Student: The target is a bacterial SRPBCC family protein, with this sequence: MRIRRRVSIEAAPETVWDVITDLRRASEWAPGFDDYPFISPDWPQQGSKATWRYHAGPLSFDFDLTITESLRGEALQITNRSLFGQGLEVYSFTNSGGITTVWYDGSDQPNEARLIEMMDRTMAGLKTYCERRAKEGSA

The starting binder is this nanobody: QVQLQESGGGLVQPGGSLRLSCAASGFIDSFRLVRWYRQAPGEEREFVAFIFWDDDETNYADSVKGRFTISRDNGKNTLYLQMNSLKPEDTAVYFCVASHSLDAPSWGQGTQVTVSS

Folding the sequences together gives this model.
Amino acid sequence: MRIRRRVSIEAAPETVWDVITDLRRASEWAPGFDDYPFISPDWPQQGSKATWRYHAGPLSFDFDLTITESLRGEALQITNRSLFGQGLEVYSFTNSGGITTVWYDGSDQPNEARLIEMMDRTMAGLKTYCERRAKEGSA
Amino acid sequence: QVQLQESGGGLVQPGGSLRLSCAASGFIDSFRLVRWYRQAPGEEREFVAFIFWDDDETNYADSVKGRFTISRDNGKNTLYLQMNSLKPEDTAVYFCVASHSLDAPSWGQGTQVTVSS
Repeated sequence: MRIRRRVSIEAAPETVWDVITDLRRASEWAPGFDDYPFISPDWPQQGSKATWRYHAGPLSFDFDLTITESLRGEALQITNRSLFGQGLEVYSFTNSGGITTVWYDGSDQPNEARLIEMMDRTMAGLKTYCERRAKEGSA
Repeated sequence: QVQLQESGGGLVQPGGSLRLSCAASGFIDSFRLVRWYRQAPGEEREFVAFIFWDDDETNYADSVKGRFTISRDNGKNTLYLQMNSLKPEDTAVYFCVASHSLDAPSWGQGTQVTVSS
């Protein structure tokens, strides 16, 4: 399934990038992203790996993540592998006048309503979280 | 396997125009997002424009919006960057980058654009 989203965030692109890639704190802004059985020590460098464990009631599904492009504040590309197949996630970051736009393009993503809804909440949470951190940092 | 080759760079006077080409070879049906970046000496790399491969939706950096146009040539697997109203601050090496489902993004080697009187 193809998923395309964008969100405009009043924060520096490096701040937004750091929030997206800090998996151990992901649950602070992205509900359901709270179980990472493995994060390689070199995450989020290019070639680094992590495992996200998705919970659907009594069932769990592992998503194996590999970073294939890591340009802080500019670009992030991640492949994911699971029982649903292999997908590609492409993030691009553009900045204009202190507003960062995050462009997400997900191809071959699972066609699961719960996962799609989690993505939409994640984009909204990202905006709120980054803008709050930017405001607090400027105080 | 995907390979990219830029061409069309050169020396131009302020206010002039250039058209950059990015020729793609290999499995181009795997393309998702194709980007143009630029980098001036001693500067960090800067986003210029992108195009989504499947529906031709585009986006531009504010510094080039209204002056630059990204496009595709159907049937020849070539992307273009039309650069009008060029300014000295547009001087840079321009890179074409393709995100695709096969592996890490493919990068071209770059083409030099110099805007000077």

Every structure and binding outcome here is a prediction from a modeled interface, not a measurement.

With each chain numbered sequentially, the first candidate makes S101F and P105Y in the binder. Keep or toss, binding-wise?

Tutor: Toss; predicted binding is far worse than for the starting design, our reference. Both positions lie in CDR3, where Ser101 only grazes target Leu88 and Pro105 rests against target Glu69 and Gln77. The candidate has no reliable bound pose, so its new contacts are unknown. Two large rings may crowd the loop, or the loop may need proline's rigidity.

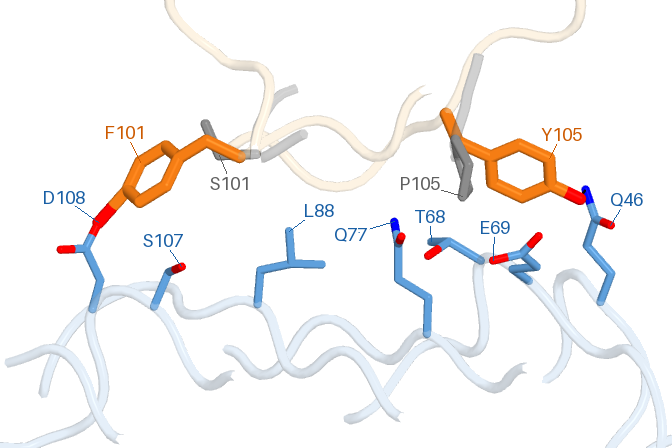
S101F and P105Y near target Glu69, Gln77 and Leu88, with old side chains in gray, new ones in orange and target residues in blue. Each close-up shows one of several predicted models, with close polar atoms joined by dashes; the text follows the consensus of the predictions, so the two can differ.

Student: Does R35Y weaken binding?

Tutor: Yes, the predicted loss is large. In the reference, Arg35 of CDR1 forms a salt bridge with target Glu69. Tyrosine has no positive charge to offer that carboxylate. Losing the pair is a likely cause, although the candidate cannot be placed well enough to show what the ring does.

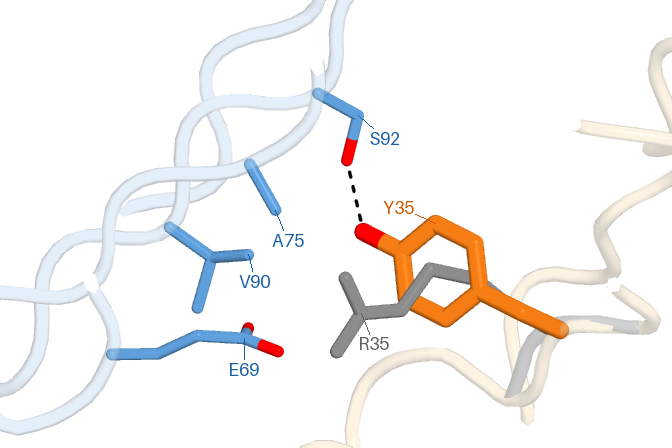
R35Y beside target Glu69, Ala75, Val90 and Ser92.

Student: What is the net effect on binding when the reference takes N59L and P105S?

Tutor: A large predicted loss. Asn59 in CDR2 lies against target Trp103, and binder Pro105 against target Glu69 and Gln77; where their replacements sit is uncertain. Both candidates that replace Pro105 fare badly, which suggests its ring helps shape CDR3, but each carries another substitution that could be responsible.

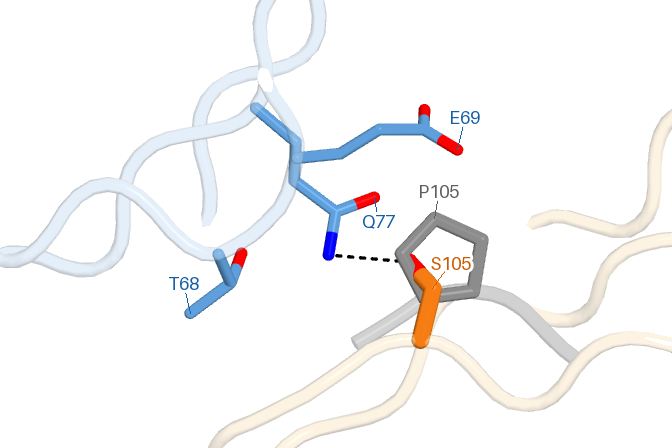
P105S with target Thr68, Glu69 and Gln77.

Student: Are F50Y and S99D tolerated together without loss of affinity?

Tutor: No, predicted affinity falls sharply. In the reference, Phe50 of CDR2 leans on target Trp103, and Ser99 of CDR3 hydrogen-bonds to target Gln77. No trustworthy pose emerges for the candidate. An added hydroxyl or a new negative charge could be costly to bury without a partner, and this result cannot separate the two.

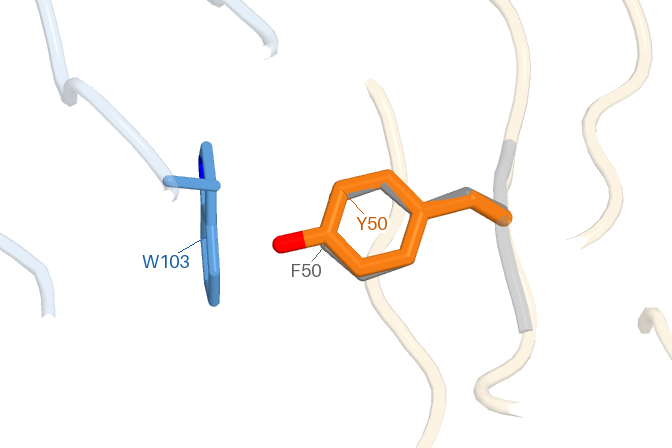
F50Y beside target Trp103, with the candidate laid onto the reference's pose.

Student: Is the S101G variant a stronger binder than the reference?

Tutor: Yes, it is predicted to be stronger, and it becomes the reference. The contacts don't explain why, since serine and glycine both just brush target Leu88. Glycine permits backbone angles that other residues disfavor, so it may let CDR3 settle with less strain.

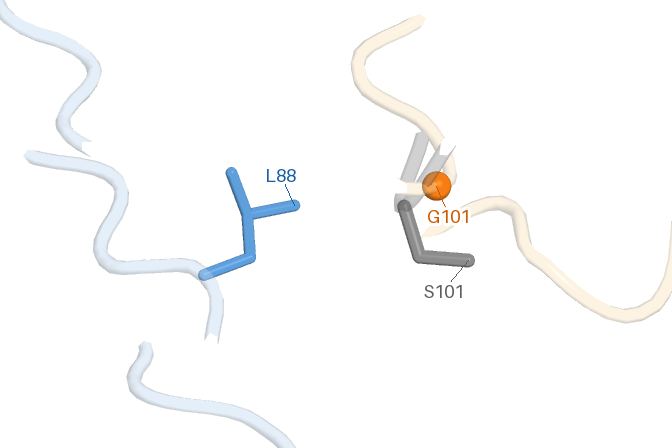
S101G next to target Leu88.

Student: Does A104V weaken the interaction between the binder and the target?

Tutor: No, the modeled interaction is essentially unaffected. Ala104 in CDR3 makes only glancing contact with target Gln46, Thr68 and Gln77. The larger valine sits against Thr68, and elsewhere binder Asp54 gains packing with target Arg2. That extra contact brings no clear benefit, so the reference keeps alanine.

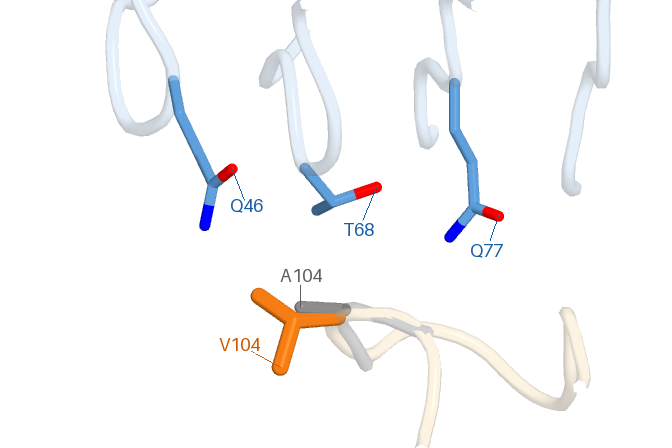
A104V among target Gln46, Thr68 and Gln77.

Student: N59V with A104P: keep or toss?

Tutor: Keep; predicted binding improves, and both join Gly101 in the reference. Binder Val59 meets target Trp103 as asparagine did, and its nonpolar surface may suit the indole ring better. Binder Pro104 settles against target Thr68, which alanine hardly reached, and may also stiffen CDR3. Valine reached Thr68 without a gain, so that contact alone is an unlikely explanation. Either substitution, or both, could deserve the credit.

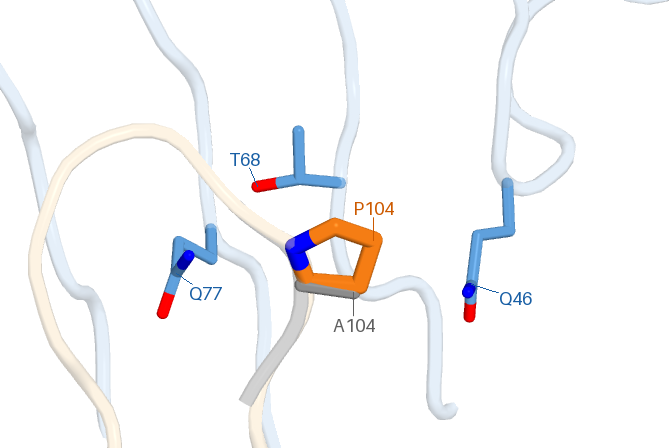
A104P with target Gln46, Thr68 and Gln77.

Student: Do D55K and S99A weaken binding?

Tutor: Yes, by a wide margin in the prediction. Asp55 in CDR2 forms a salt bridge with target Arg4. Lysine still lies against that arginine, but now sets one positive charge beside another. Meanwhile, binder Ala99 lacks the hydroxyl that bonded to target Gln77 and scarcely touches it. Both the repulsion and the missing hydrogen bond plausibly contribute.

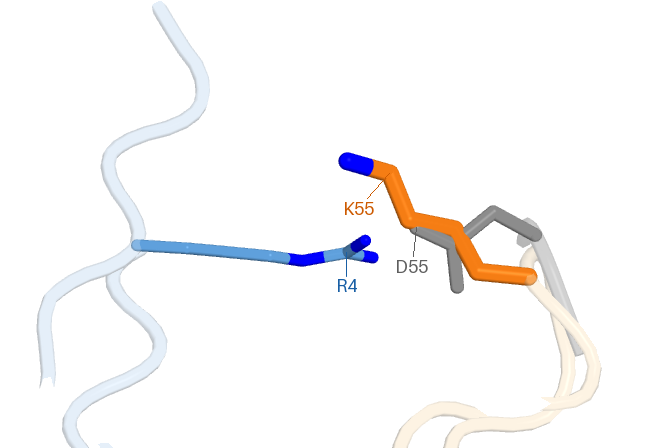
D55K beside target Arg4.

Student: What is the net effect of P104H on the reference's binding?

Tutor: No net effect is predicted, so proline stays. Histidine rests on target Thr68 just as proline does. This CDR3 position seems to accept quite different side chains, which also argues against proline's rigidity being essential here.

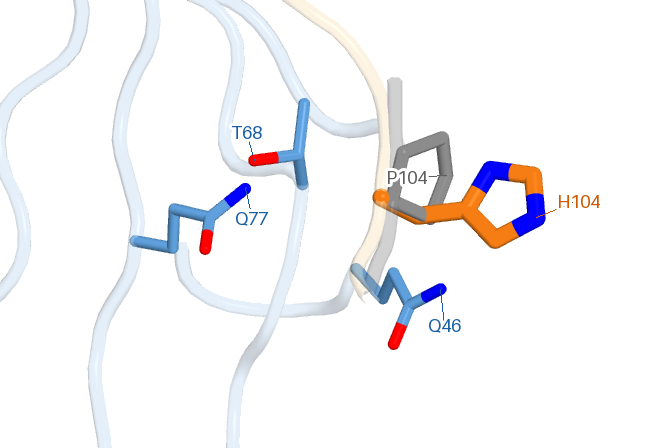
P104H near target Gln46, Thr68 and Gln77.

Student: Is S99A alone tolerated without loss of affinity?

Tutor: No, predicted affinity drops. The hydrogen bond to target Gln77 disappears, leaving alanine in faint contact with target Gln77 and Val90. Elsewhere, binder Arg32 trades its closeness to the like-charged target Arg2 for a salt bridge with target Asp108, yet that apparently fails to compensate. The loss is smaller than when D55K accompanies S99A on this same reference, which implies that the charge reversal does harm of its own.

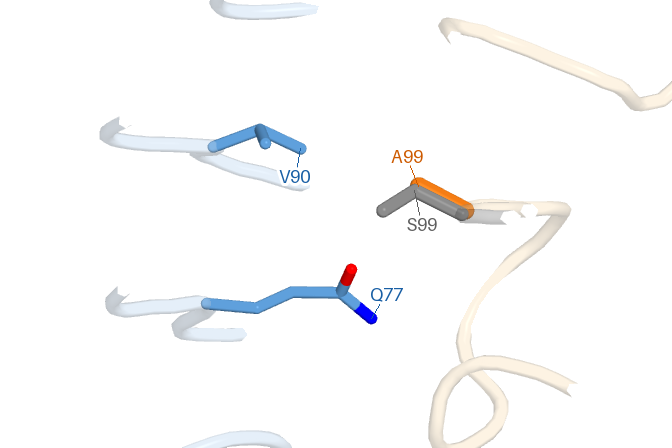
S99A with target Gln77 and Val90.

Student: Does the D103T variant bind more strongly than the reference?

Tutor: No, the two are predicted to be about equivalent, and Asp103 stays. This CDR3 residue hydrogen-bonds to target Gln77 through its backbone, and threonine preserves that bond. A contact made by the main chain can survive a change of side chain, which probably explains the tolerance.

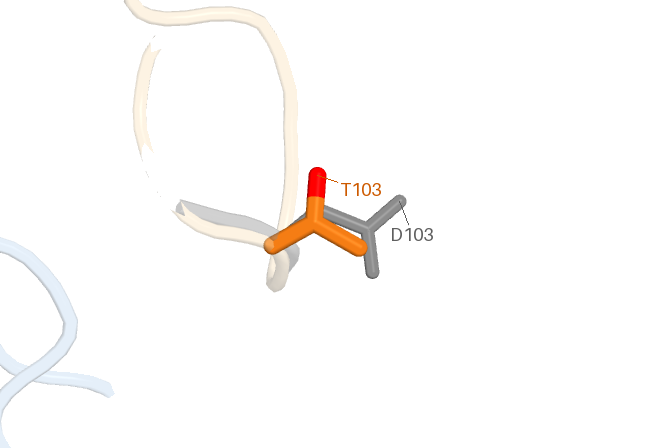
D103T, with no target residue near enough to be drawn.

Student: Do F52H and S99F weaken the interaction with the target?

Tutor: Yes, the computed interaction is much weaker. In the reference, Phe52 of CDR2 nestles against target Arg4, Trp103 and Asp105, while binder Ser99 bonds to target Gln77. The candidate's placement is too uncertain to give new contacts. Phenylalanine at 99 cannot make serine's hydrogen bond and may be too bulky, while histidine at 52 offers a smaller, more polar ring. Their shares of the loss are unknown.

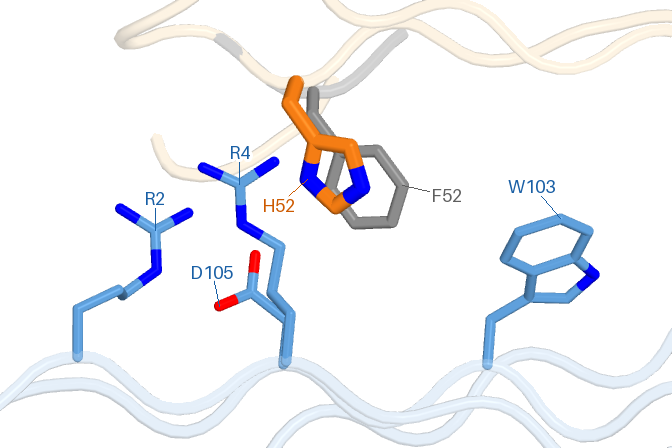
F52H among target Arg2, Arg4, Trp103 and Asp105.

Student: F52Y with L102Y: keep or toss, binding-wise?

Tutor: Keep; modeled binding improves, and this is the new reference. Leu102 in CDR3 lies on target Thr79, Gln86 and Gly87. Tyrosine retains those contacts, extends to target Leu88, and hydrogen-bonds to target Asp108 and the backbone of Gln86. In CDR2, Tyr52 stays against target Arg4 and Asp105 but gives up phenylalanine's packing with Trp103.

Binder Arg32 also gains contact with target Leu88 and a salt bridge with Asp108, and is no longer close to target Arg2. The new bonds make Tyr102 an appealing explanation, but the substitutions arrive together, so neither can claim the gain alone.

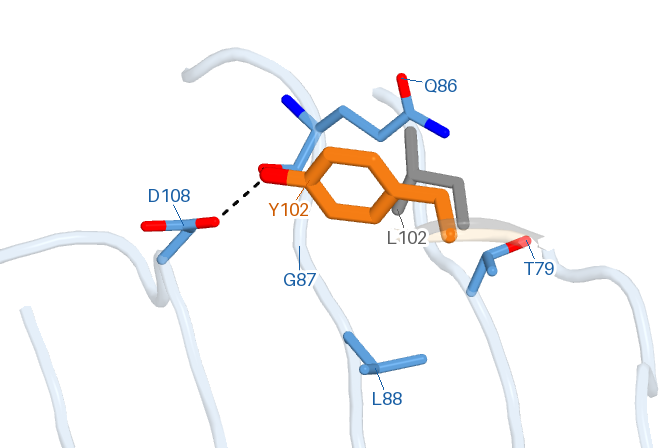
L102Y with target Thr79, Gln86, Gly87, Leu88 and Asp108.

Student: Does combining Y52F and Y102F weaken binding?

Tutor: Yes, it is predicted to. Each ring loses its hydroxyl. Binder Phe102 covers the same patch and touches target Asp108, but the hydrogen bonds to Asp108 and the Gln86 backbone are gone. Binder Phe52 lies against target Arg4 and Trp103 rather than Arg4 and Asp105.

Elsewhere, packing is lost between binder Arg32 and target Leu88, and between binder Trp107 and target Leu71, while binder Glu57 gains a salt bridge with target Arg6. At least one hydroxyl seems to matter, and the lost bonds point toward position 102 without proving it.

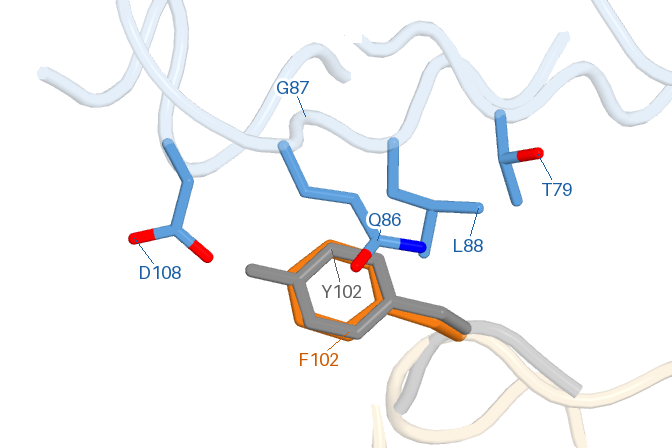
Y102F beside target Thr79, Gln86, Gly87, Leu88 and Asp108.

Student: What is the net effect of altering the reference with R32L and Y102L?

Tutor: A net loss in predicted binding. Arg32 in CDR1 has a hydrogen bond to target Ser107 and a salt bridge with target Asp108. Leucine there fits against target Leu88, Asp105 and Ser107 but makes neither bond. Binder Leu102 keeps target Thr79, Gln86 and Gly87 while losing Leu88 and tyrosine's hydrogen bonds. Binder Glu57 again pairs with target Arg6, without rescuing the candidate. Both substitutions remove a polar partner of Asp108, which suggests that nonpolar contact alone serves this patch less well.

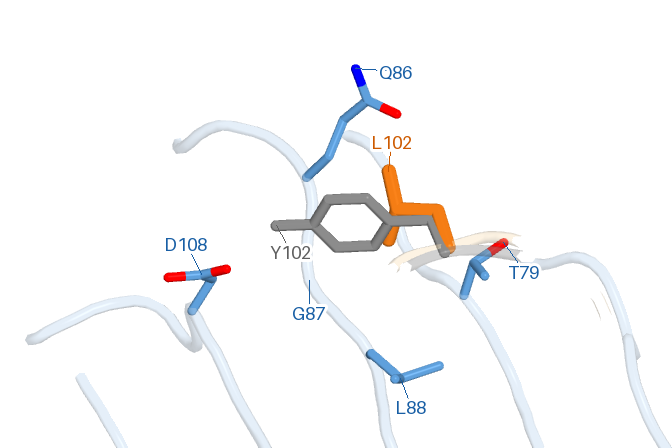
Y102L near target Thr79, Gln86, Gly87, Leu88 and Asp108.

Student: Are Y52R and E57N tolerated without loss of affinity?

Tutor: No, computed affinity is far lower. Both sit in CDR2. Arg52 still touches target Arg4, but brings a like charge close to it and loses tyrosine's packing with target Asp105. Binder Glu57 only skims target Arg4, Arg6 and Trp103, and asparagine retains just the light touch on Trp103. Together they make the loop more positive beside the target's arginines, a likely source of repulsion.

The changes spread, too. Binder Arg32 loses its contacts with target Leu88 and Asp108 and approaches Arg2, and binder Leu33 loses its packing with target Val90. Binder Phe50 and Val59 gain contact with target Thr94, apparently too little to compensate.

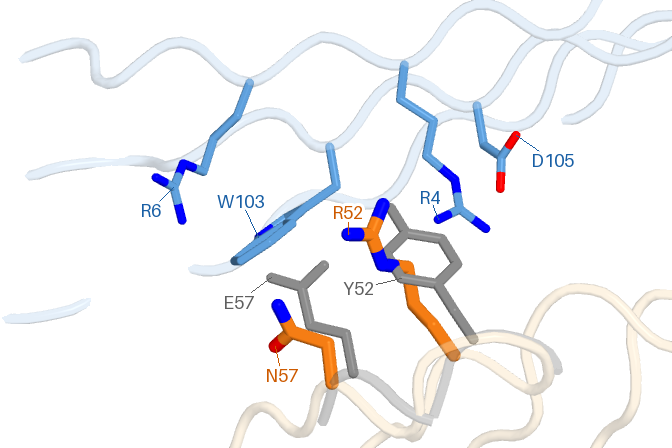
Y52R and E57N with target Arg4, Arg6, Trp103 and Asp105.

Student: Which design is best overall?

Tutor: The one carrying F52Y, N59V, S101G, L102Y and A104P. It is predicted to bind far better than the starting nanobody, and its interface is modeled with confidence.

Its sequence is: QVQLQESGGGLVQPGGSLRLSCAASGFIDSFRLVRWYRQAPGEEREFVAFIYWDDDETVYADSVKGRFTISRDNGKNTLYLQMNSLKPEDTAVYFCVASHGYDPPSWGQGTQVTVSS

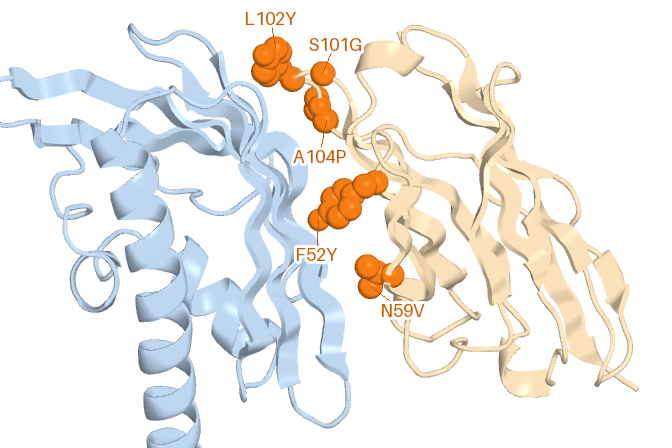
The whole final complex, with the target in pale blue, the binder in pale orange and side chains that differ from the start as orange spheres.

Student: So what does this target want from a binder?

Tutor: The predictions favor matched charges across a site made mostly of strands. Acidic binder residues at 54 and 55 meet target Arg4, with Asp54 also reaching Arg2. Binder arginines at 32, 35 and 45 pair with target Asp108, Glu69 and Glu74, respectively.

They also favor nonpolar packing: binder Phe50 and Val59 on target Trp103, and binder Leu33, Phe47 and Trp107 on target Val90, Thr94 and Leu71. Binder positions 33, 45, 47, 54 and 107 are never varied, so their support comes from modeled contacts alone.

In CDR3, the preferred pattern is a small hydrogen-bonding serine at 99, glycine at 101 and probably proline at 105. Tyrosine at 102, offering both a ring and a hydroxyl, is favored together with Tyr52 in CDR2. Positions 103 and 104 look more forgiving.

The predictions argue against adding positive charge near target Arg4, removing the partners of target Glu69, Gln77 or Asp108, and, more tentatively, putting bulky rings at binder positions 99, 101 or 105.